# Shaping a minibinder against a DUF3010 family protein

The binder covers a surface where loops and helices meet on a DUF3010 family protein from Acidobacteriota. One loop presents a histidine and a phenylalanine between two glutamates, while the neighbouring helices and another loop offer a mix of small, hydrophobic and polar residues. The binder is a 68-residue miniprotein that faces this surface with two helices.

Target sequence, possibly a single domain of the protein: MPRICGIDLDKNEARLVLLDEHFEIIPTAITRLVLADTKSQTEVRSFQTAIQKFFDDNAIEIVGIRERLSKGRMKGGTITFKLEGLIQSCRQQAVLISPATIRKATSAANIDFTELPIAKHQHEAYGAAYCLLGMTGNGSLVLQSDTPAIKRTR

Starting binder: NRMTREEYRRRVAAARREFRAIYRRLIRIIEASGLSGKVKFALREEVFEAKNKALKAAIRQLRREYRQ

This is the structural model for those sequences.
């Protein structure tokens, strides 16, 4: 059964929540991954290796990333967009989900984040996971098996 | 008669466990049905939303009793 991962990017860390098809939170030993030195290629590669391994070890097929805006009150920093790109480069399908879409879905479901068996830093990641799971279940998001063709030059 | 903060927290935790158990039982019934996957998902979503609403109401009642 495919598992859904919700991701919230804040500063230099990715915060993670894993859900099953029954809306149950799957506990994980890793709830966040941190890119300690954003200017080190070694650290950037280590972060990508760690997040790819996390997805593979937990049989995650699709991830939902809480979208950061480049401008405005809820804008993301340059490091959060670097993390976003690293995650989008993983083998799993990645979907960006706006904060407004997440708030609408979680409010409609009467979710009280303070009563969930997760850490406070995981609340936004849970919202992304919940929203993504609903999108896959109601047909508004189709799991894509097509890999975009990359043109080869001779 | 007012409950203590410790008793309030204990009753909230018990409510969460009870509603989760009921939810899981309903999910098992839905999964064991002969319904289509699309219908099963719609039912799971409805049960999840209903469970959240009922739990919120139960905790609201406990909070009122605690504050008296």
């Amino acid at each position: 059964m495919p598992r859904i991962c919700g991701i919230d990017l804040d500063k230099n860390e990715a915060r993670l929540v894993l859900l099953d098809e029954h809306f149950e939170i799957i506990p994980t030993a890793i709830t966040r991954l941190v890119l300690a030195d954003t200017k080190s290629q070694t650290e950037v590669r280590s972060f990508q290796t760690a997040i790819q391994k996390f997805f593979d070890d937990n049989a995650i097929e699709i991830v939902g990333i809480r979208e950061r805006l480049s401008k405005g009150r809820m804008k993301g920093g340059t490091i959060t967009f670097k993390l976003e790109g690293l995650i989008q480069s993983c083998r799993q399908q990645a979907v960006l989900i706006s904060p407004a879409t997440i708030r609408k879905a979680t409010s409609a479901a009467n979710i009280d984040f303070t009563e969930l068996p997760i850490a406070k830093h995981q609340h936004e990641a849970y919202g992304a996971a919940y929203c993504l799971l609903g999108m896959t279940g109601n047909g508004s998001l189709v799991l894509q098996s097509d890999t975009p063709a990359i043109k080869r030059t001779r | 008669n007012r409950m203590t903060r410790e008793e309030y927290r204990r009753r909230v935790a018990a409510a969460r466990r009870e509603f989760r158990a009921i939810y899981r039982r309903l999910i098992r019934i839905i999964e064991a049905s002969g319904l289509s996957g699309k219908v099963k998902f719609a039912l799971r979503e409805e049960v999840f939303e209903a469970k959240n609403k009922a739990l919120k109401a139960a905790i609201r009642q406990l909070r009122r009793e605690y504050r008296q």

All structures and binding outcomes here are computed predictions, and none is measured. Each trial makes one or more substitutions in the parent sequence, meaning the best design up to that point.

## 1. p.Val12Arg

Is p.Val12Arg, in the binder's first helix, worth making?

Prediction: Probably, yes. A gain in binding is expected.

Val12 has no steady contact with the target. The longer arginine reaches the target's Glu115, lies against it and forms a salt bridge. Binder Arg20 also gains a salt bridge to target Glu24, so better charge pairing plausibly explains the gain. Arg12 is carried forward.

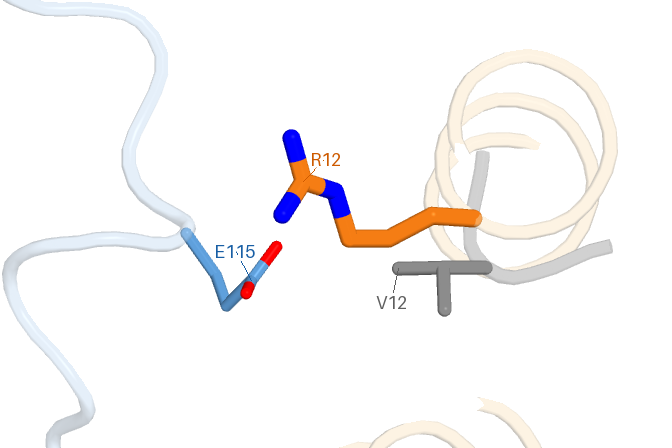
The p.Val12Arg site, with the old side chain in gray, the new one in orange and target Glu115 in blue. Throughout, dashed lines are the polar contacts of just the one model drawn; the description keeps to bonds found in a majority of the models.

## 2. p.Phe48His

How would you label p.Phe48His, in the second helix: gain, loss or neutral?

Prediction: A loss of modelled binding.

Phe48 rests against target Phe23, Ile111 and Tyr130. Histidine, smaller and more polar, keeps the aromatic partners but loses Ile111. In this parent sequence it seems to give up hydrophobic contact with no hydrogen bond in return. Phe48 stays.

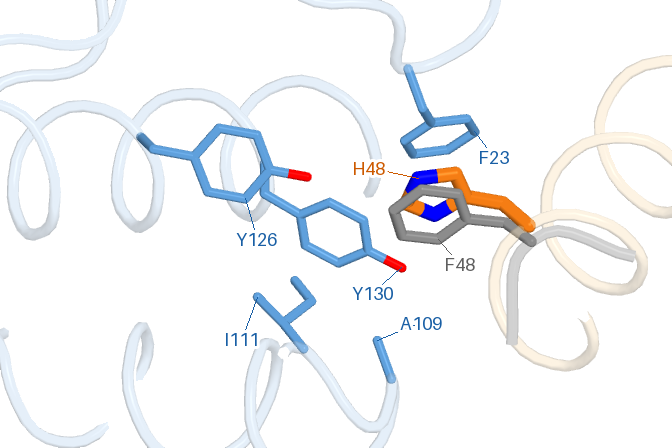
The p.Phe48His site with target Phe23, Ala109, Ile111, Tyr126 and Tyr130.

## 3. p.Arg12His

Back in the first helix, what is p.Arg12His likely to do to binding?

Prediction: It is expected to diminish it.

Arg12 forms a salt bridge with target Glu115. The histidine variant cannot be placed reliably on the target, so its contacts are unknown. Histidine is shorter and mostly uncharged at neutral pH, which suggests that, like valine, it lacks the reach and charge for this pairing. Arg12 is retained.

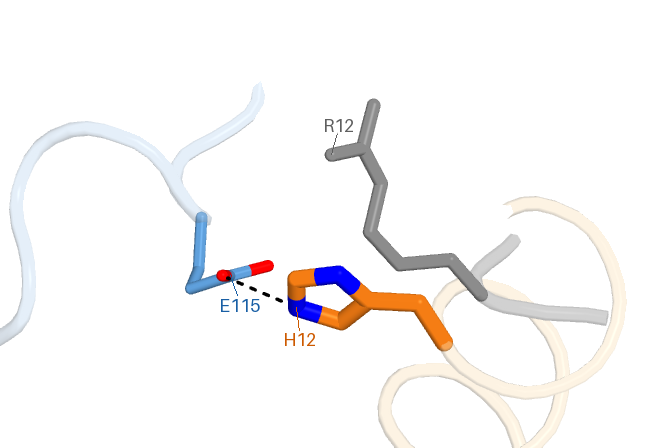
The p.Arg12His site with target Glu115.

## 4. p.Arg44Tyr

Imagine a binder that differs from the parent sequence only by p.Arg44Tyr. How would its affinity compare?

Prediction: Its computed affinity is higher.

Arg44, in the second helix, lies against target His22 and hydrogen bonds to the backbone of target Glu21. Tyrosine gives up that bond and keeps the His22 contact. An aromatic ring may fit the histidine better than a flexible charged chain does, though the contacts alone do not explain the gain. Tyr44 joins the parent sequence.

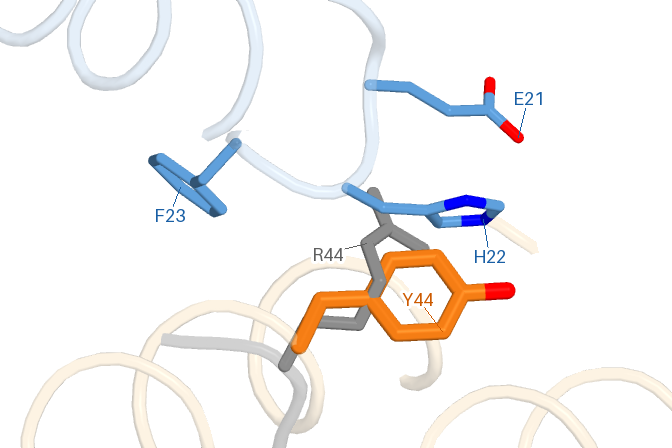
The p.Arg44Tyr site with target Glu21, His22 and Phe23.

## 5. p.Ile59Tyr

Which word fits binding after p.Ile59Tyr: stronger or weaker?

Prediction: Weaker, and by a large computed margin.

Ile59 sits late in the second helix, touching target Glu115. With tyrosine there, the model finds no trustworthy arrangement of the complex. The larger ring may crowd this end of the interface, but that is only an inference. Ile59 stays.

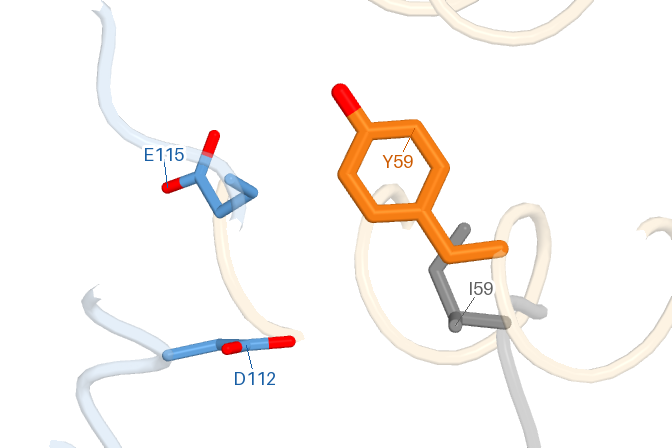
The p.Ile59Tyr site with target Asp112 and Glu115.

## 6. p.Ile27Val

Will the target be bound less tightly after p.Ile27Val?

Prediction: No, about equally tightly in the model.

Ile27, in the first helix, leans on target His22. Valine is a carbon shorter but still branched and hydrophobic, and it keeps that contact. The extra carbon apparently adds little, and the parent sequence keeps Ile27.

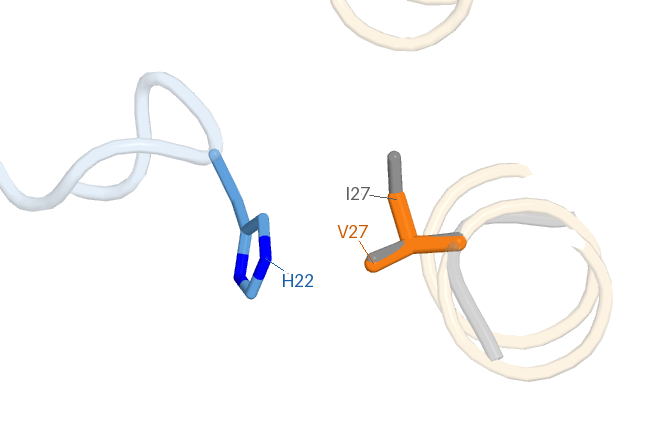
The p.Ile27Val site with target His22.

## 7. p.Glu31Leu

Consider p.Glu31Leu, further along the first helix. Is it worth it?

Prediction: Probably not; binding is expected to fall.

Glu31 lies near target Glu21, a like charge, but it also hydrogen bonds to target His22. Leucine removes both the repulsion and the bond, and finds no steady contact of its own. The polar link seems to be worth more than the repulsion costs. Glu31 remains.

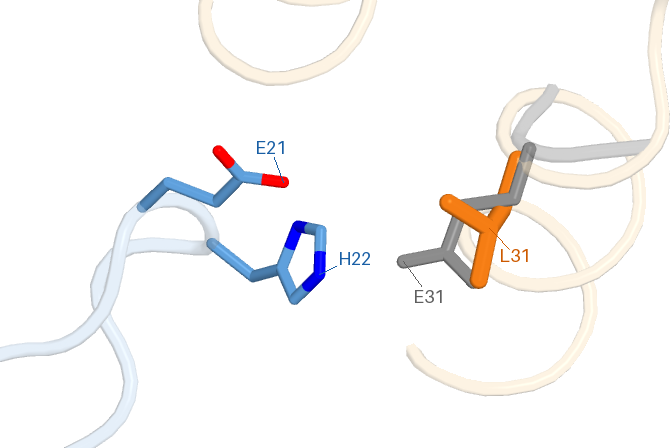
The p.Glu31Leu site with target Glu21 and His22.

## 8. p.Phe41Tyr

Would you call p.Phe41Tyr a gain, a loss or neutral for binding?

Prediction: A large computed loss.

Phe41, in the second helix, nestles among target Met1, Phe23, Leu133, Gly134 and Gly137. Tyrosine adds only a hydroxyl, yet the variant has no dependable bound position. Glycines let a ring come very close to a helix, so there may be neither room nor a polar partner for the hydroxyl. Phe41 is kept.

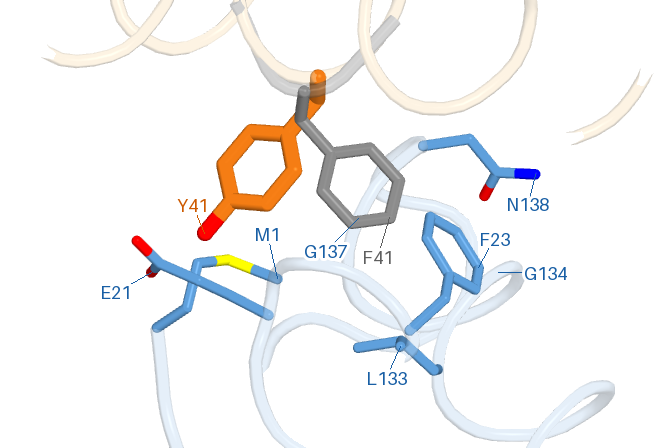
The p.Phe41Tyr variant laid onto the earlier design's pose, with target residues including Met1, Phe23, Leu133, Gly134 and Gly137.

## 9. p.Glu45Lys

What is the charge reversal p.Glu45Lys likely to do to binding?

Prediction: It is expected to enhance it.

Glu45, in the second helix, lies along target Phe23. Lysine preserves that contact and adds a hydrogen bond to target Tyr130. The bond may account for the gain, and a positive charge may also suit this rather acidic site. Lys45 is carried forward.

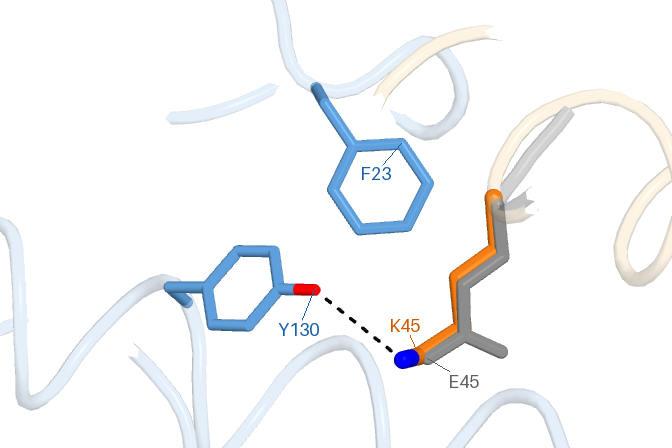
The p.Glu45Lys site with target Phe23 and Tyr130.

## 10. p.Arg16Asn/p.Glu31Arg/p.Asn52Ile

Picture the parent sequence with p.Arg16Asn/p.Glu31Arg/p.Asn52Ile. How would its affinity compare?

Prediction: Its modelled affinity is far lower.

In the first helix, Arg16 has a salt bridge to target Glu115, which Asn16 only grazes. Arg31 keeps the hydrogen bond to target His22 and removes the like charge near Glu21. In the second helix, Asn52 bonds to the backbone of target Ala109 and touches Asn110, whereas Ile52 meets target Ile111 instead.

Elsewhere, binder Lys45 loses its bond to target Tyr130, and binder Lys53 loses contact with target Asn110. The missing polar links are a plausible cause, but no single substitution can be blamed. None is kept.

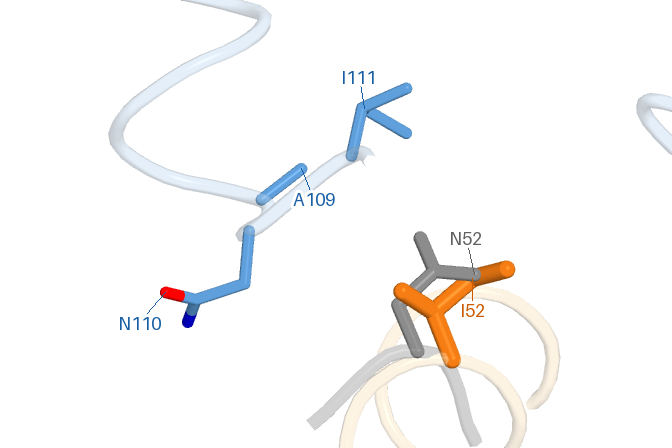
The p.Asn52Ile site with target Ala109, Asn110 and Ile111.

## 11. p.Glu31Asp/p.Phe48His/p.Glu49Ala

Pick a word for binding after p.Glu31Asp/p.Phe48His/p.Glu49Ala: stronger or weaker?

Prediction: Stronger, as modelled.

Asp31 behaves like the glutamate, bonding to target His22 while staying near Glu21. In the second helix, His48 again loses target Ile111 and keeps Phe23 and Tyr130, but now it also hydrogen bonds to Tyr130. Ala49 gives up the bond that Glu49 makes to that tyrosine, still touches target Ala109, and adds a backbone hydrogen bond to target Asn110. Binder Lys45 also loses its Tyr130 bond, and binder Arg12 no longer lies against target Glu115, though their salt bridge survives.

Why does His48 appear in a gain here and a loss in trial 2? Perhaps trimming position 49 frees Tyr130 to pair with the histidine. The parent sequence has also changed since then, so credit cannot be assigned to any one substitution. All three are carried forward.

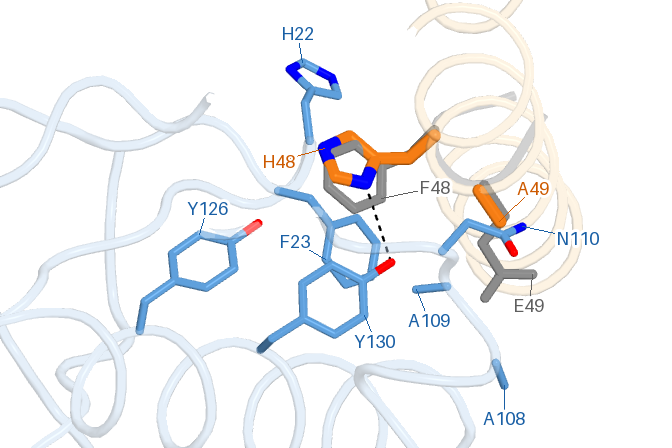
The p.Phe48His/p.Glu49Ala sites with target residues including Phe23, Ala109, Asn110 and Tyr130.

## 12. p.Asn1Ser

Will the target be held less tightly after p.Asn1Ser?

Prediction: No, the expected grip is about the same.

Position 1 lies in a loop at the binder's amino terminus, where neither asparagine nor serine has a lasting contact with the target. The parent sequence is unchanged.

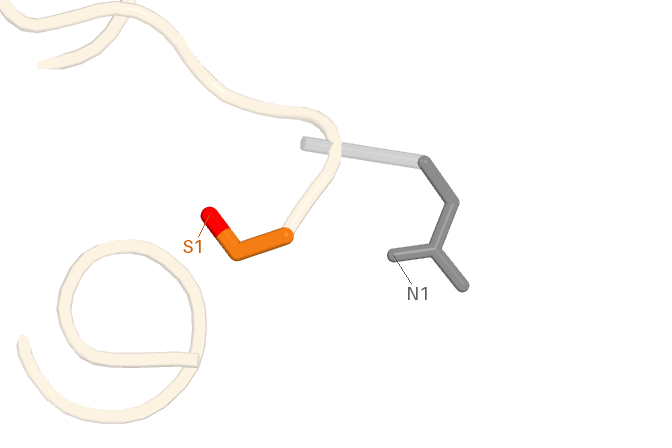
The p.Asn1Ser site, with the old binder laid onto the new pose and no target residue near enough to draw.

## 13. p.Lys38Glu

Is p.Lys38Glu, early in the second helix, worth making?

Prediction: Not for binding; essentially no change is expected.

Lys38 only brushes target Gly137 and Asn138, and glutamate makes no steady contact. So faint a touch probably contributes little, even when the charge is reversed. Lys38 stays.

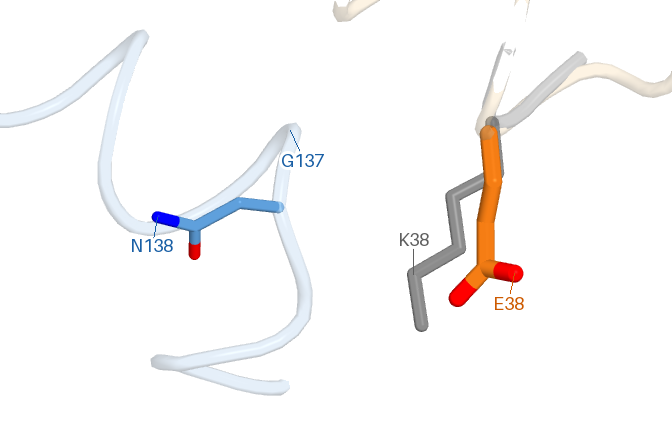
The p.Lys38Glu site with target Gly137 and Asn138.

## 14. p.Asn1Ser/p.Lys38Glu/p.Glu65Asp

Which label suits p.Asn1Ser/p.Lys38Glu/p.Glu65Asp: gain, loss or neutral?

Prediction: Neutral for computed binding.

Position 1 and position 65, late in the second helix, have no stable target contact before or after. Glu38 again loses only the light touch on target Gly137 and Asn138. These peripheral changes seem to matter little even in combination, and none is adopted.

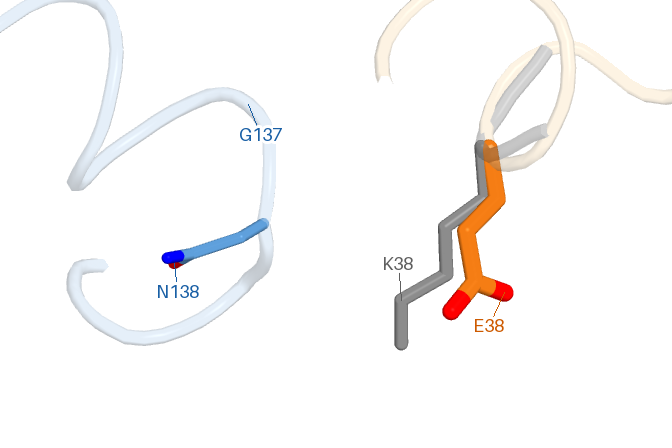
The p.Lys38Glu site in this variant, with target Gly137 and Asn138.

## 15. p.Ile27Val/p.Glu46Lys/p.Val47Ser

What is p.Ile27Val/p.Glu46Lys/p.Val47Ser likely to do to binding?

Prediction: Likely nothing, according to the model.

Val27 maintains the contact with target His22, as in trial 6. Positions 46 and 47 fall between interface residues in the second helix, but neither their old nor their new side chains engage the target, probably because the helix turns them away. The parent sequence stands.

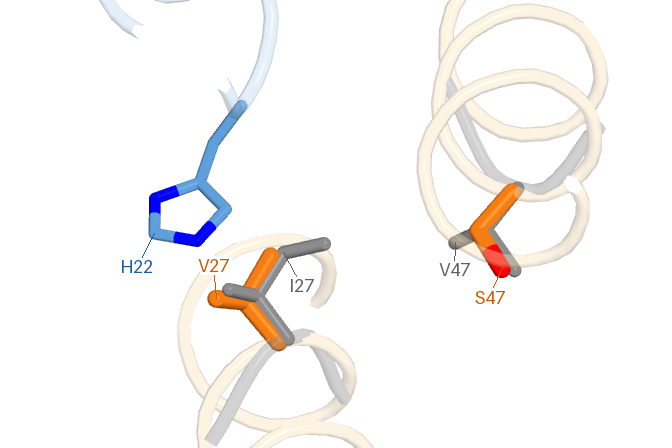
The p.Ile27Val/p.Val47Ser sites with target His22.

## 16. p.Arg60Ala

Suppose the only difference from the parent sequence is p.Arg60Ala. How would affinity compare?

Prediction: Comparable, with modelled affinity roughly unchanged.

Neither arginine nor alanine at this second-helix position has a steady partner on the target, which probably explains why the long charged chain is dispensable. The substitution is not carried forward.

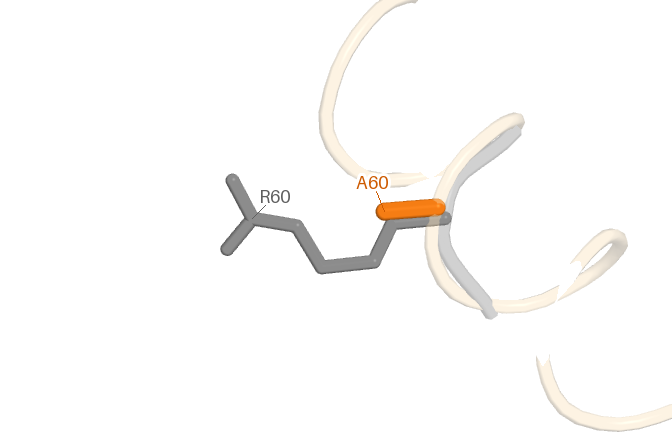
The p.Arg60Ala site, with no target residue near enough to draw.

## What does this target want from a binder?

The best design is the one from trial 11. It carries p.Val12Arg/p.Glu31Asp/p.Arg44Tyr/p.Glu45Lys/p.Phe48His/p.Glu49Ala and is predicted to bind far better than the start.

Final binder: NRMTREEYRRRRAAARREFRAIYRRLIRIIDASGLSGKVKFALYKEVHAAKNKALKAAIRQLRREYRQ

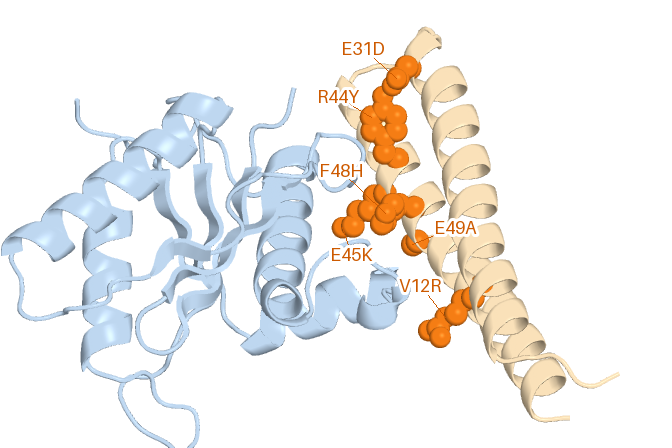
The whole final complex, with the target in pale blue, the binder in pale orange and the side chains that differ from the start as orange spheres.

Along the binder's first helix, the predictions favor long, positive side chains facing the target's glutamates: Arg12 and Arg16 pair with Glu115, and Arg20 and Arg24 with Glu24. Target His22 is met by a hydrogen bond from binder Tyr23 to its backbone, by isoleucine or valine at position 27, and by a hydrogen-bonding side chain at 31.

Along the second helix, they favor phenylalanine at 41 against the target's hydrophobic patch, tyrosine at 44 against target His22 and Phe23, and lysine at 45 beside Phe23. Histidine at 48 is favored only in the combination that includes Ala49 and Asp31. Binder Ala49, Asn52 and Lys53 cover target Ala109 and Asn110.

The predictions argue against tyrosine at binder positions 41 or 59, histidine at 12, leucine at 31, and the combination p.Arg16Asn/p.Glu31Arg/p.Asn52Ile. The substitutions tried at positions 1, 38, 46, 47, 60 and 65 leave predicted binding about where it is.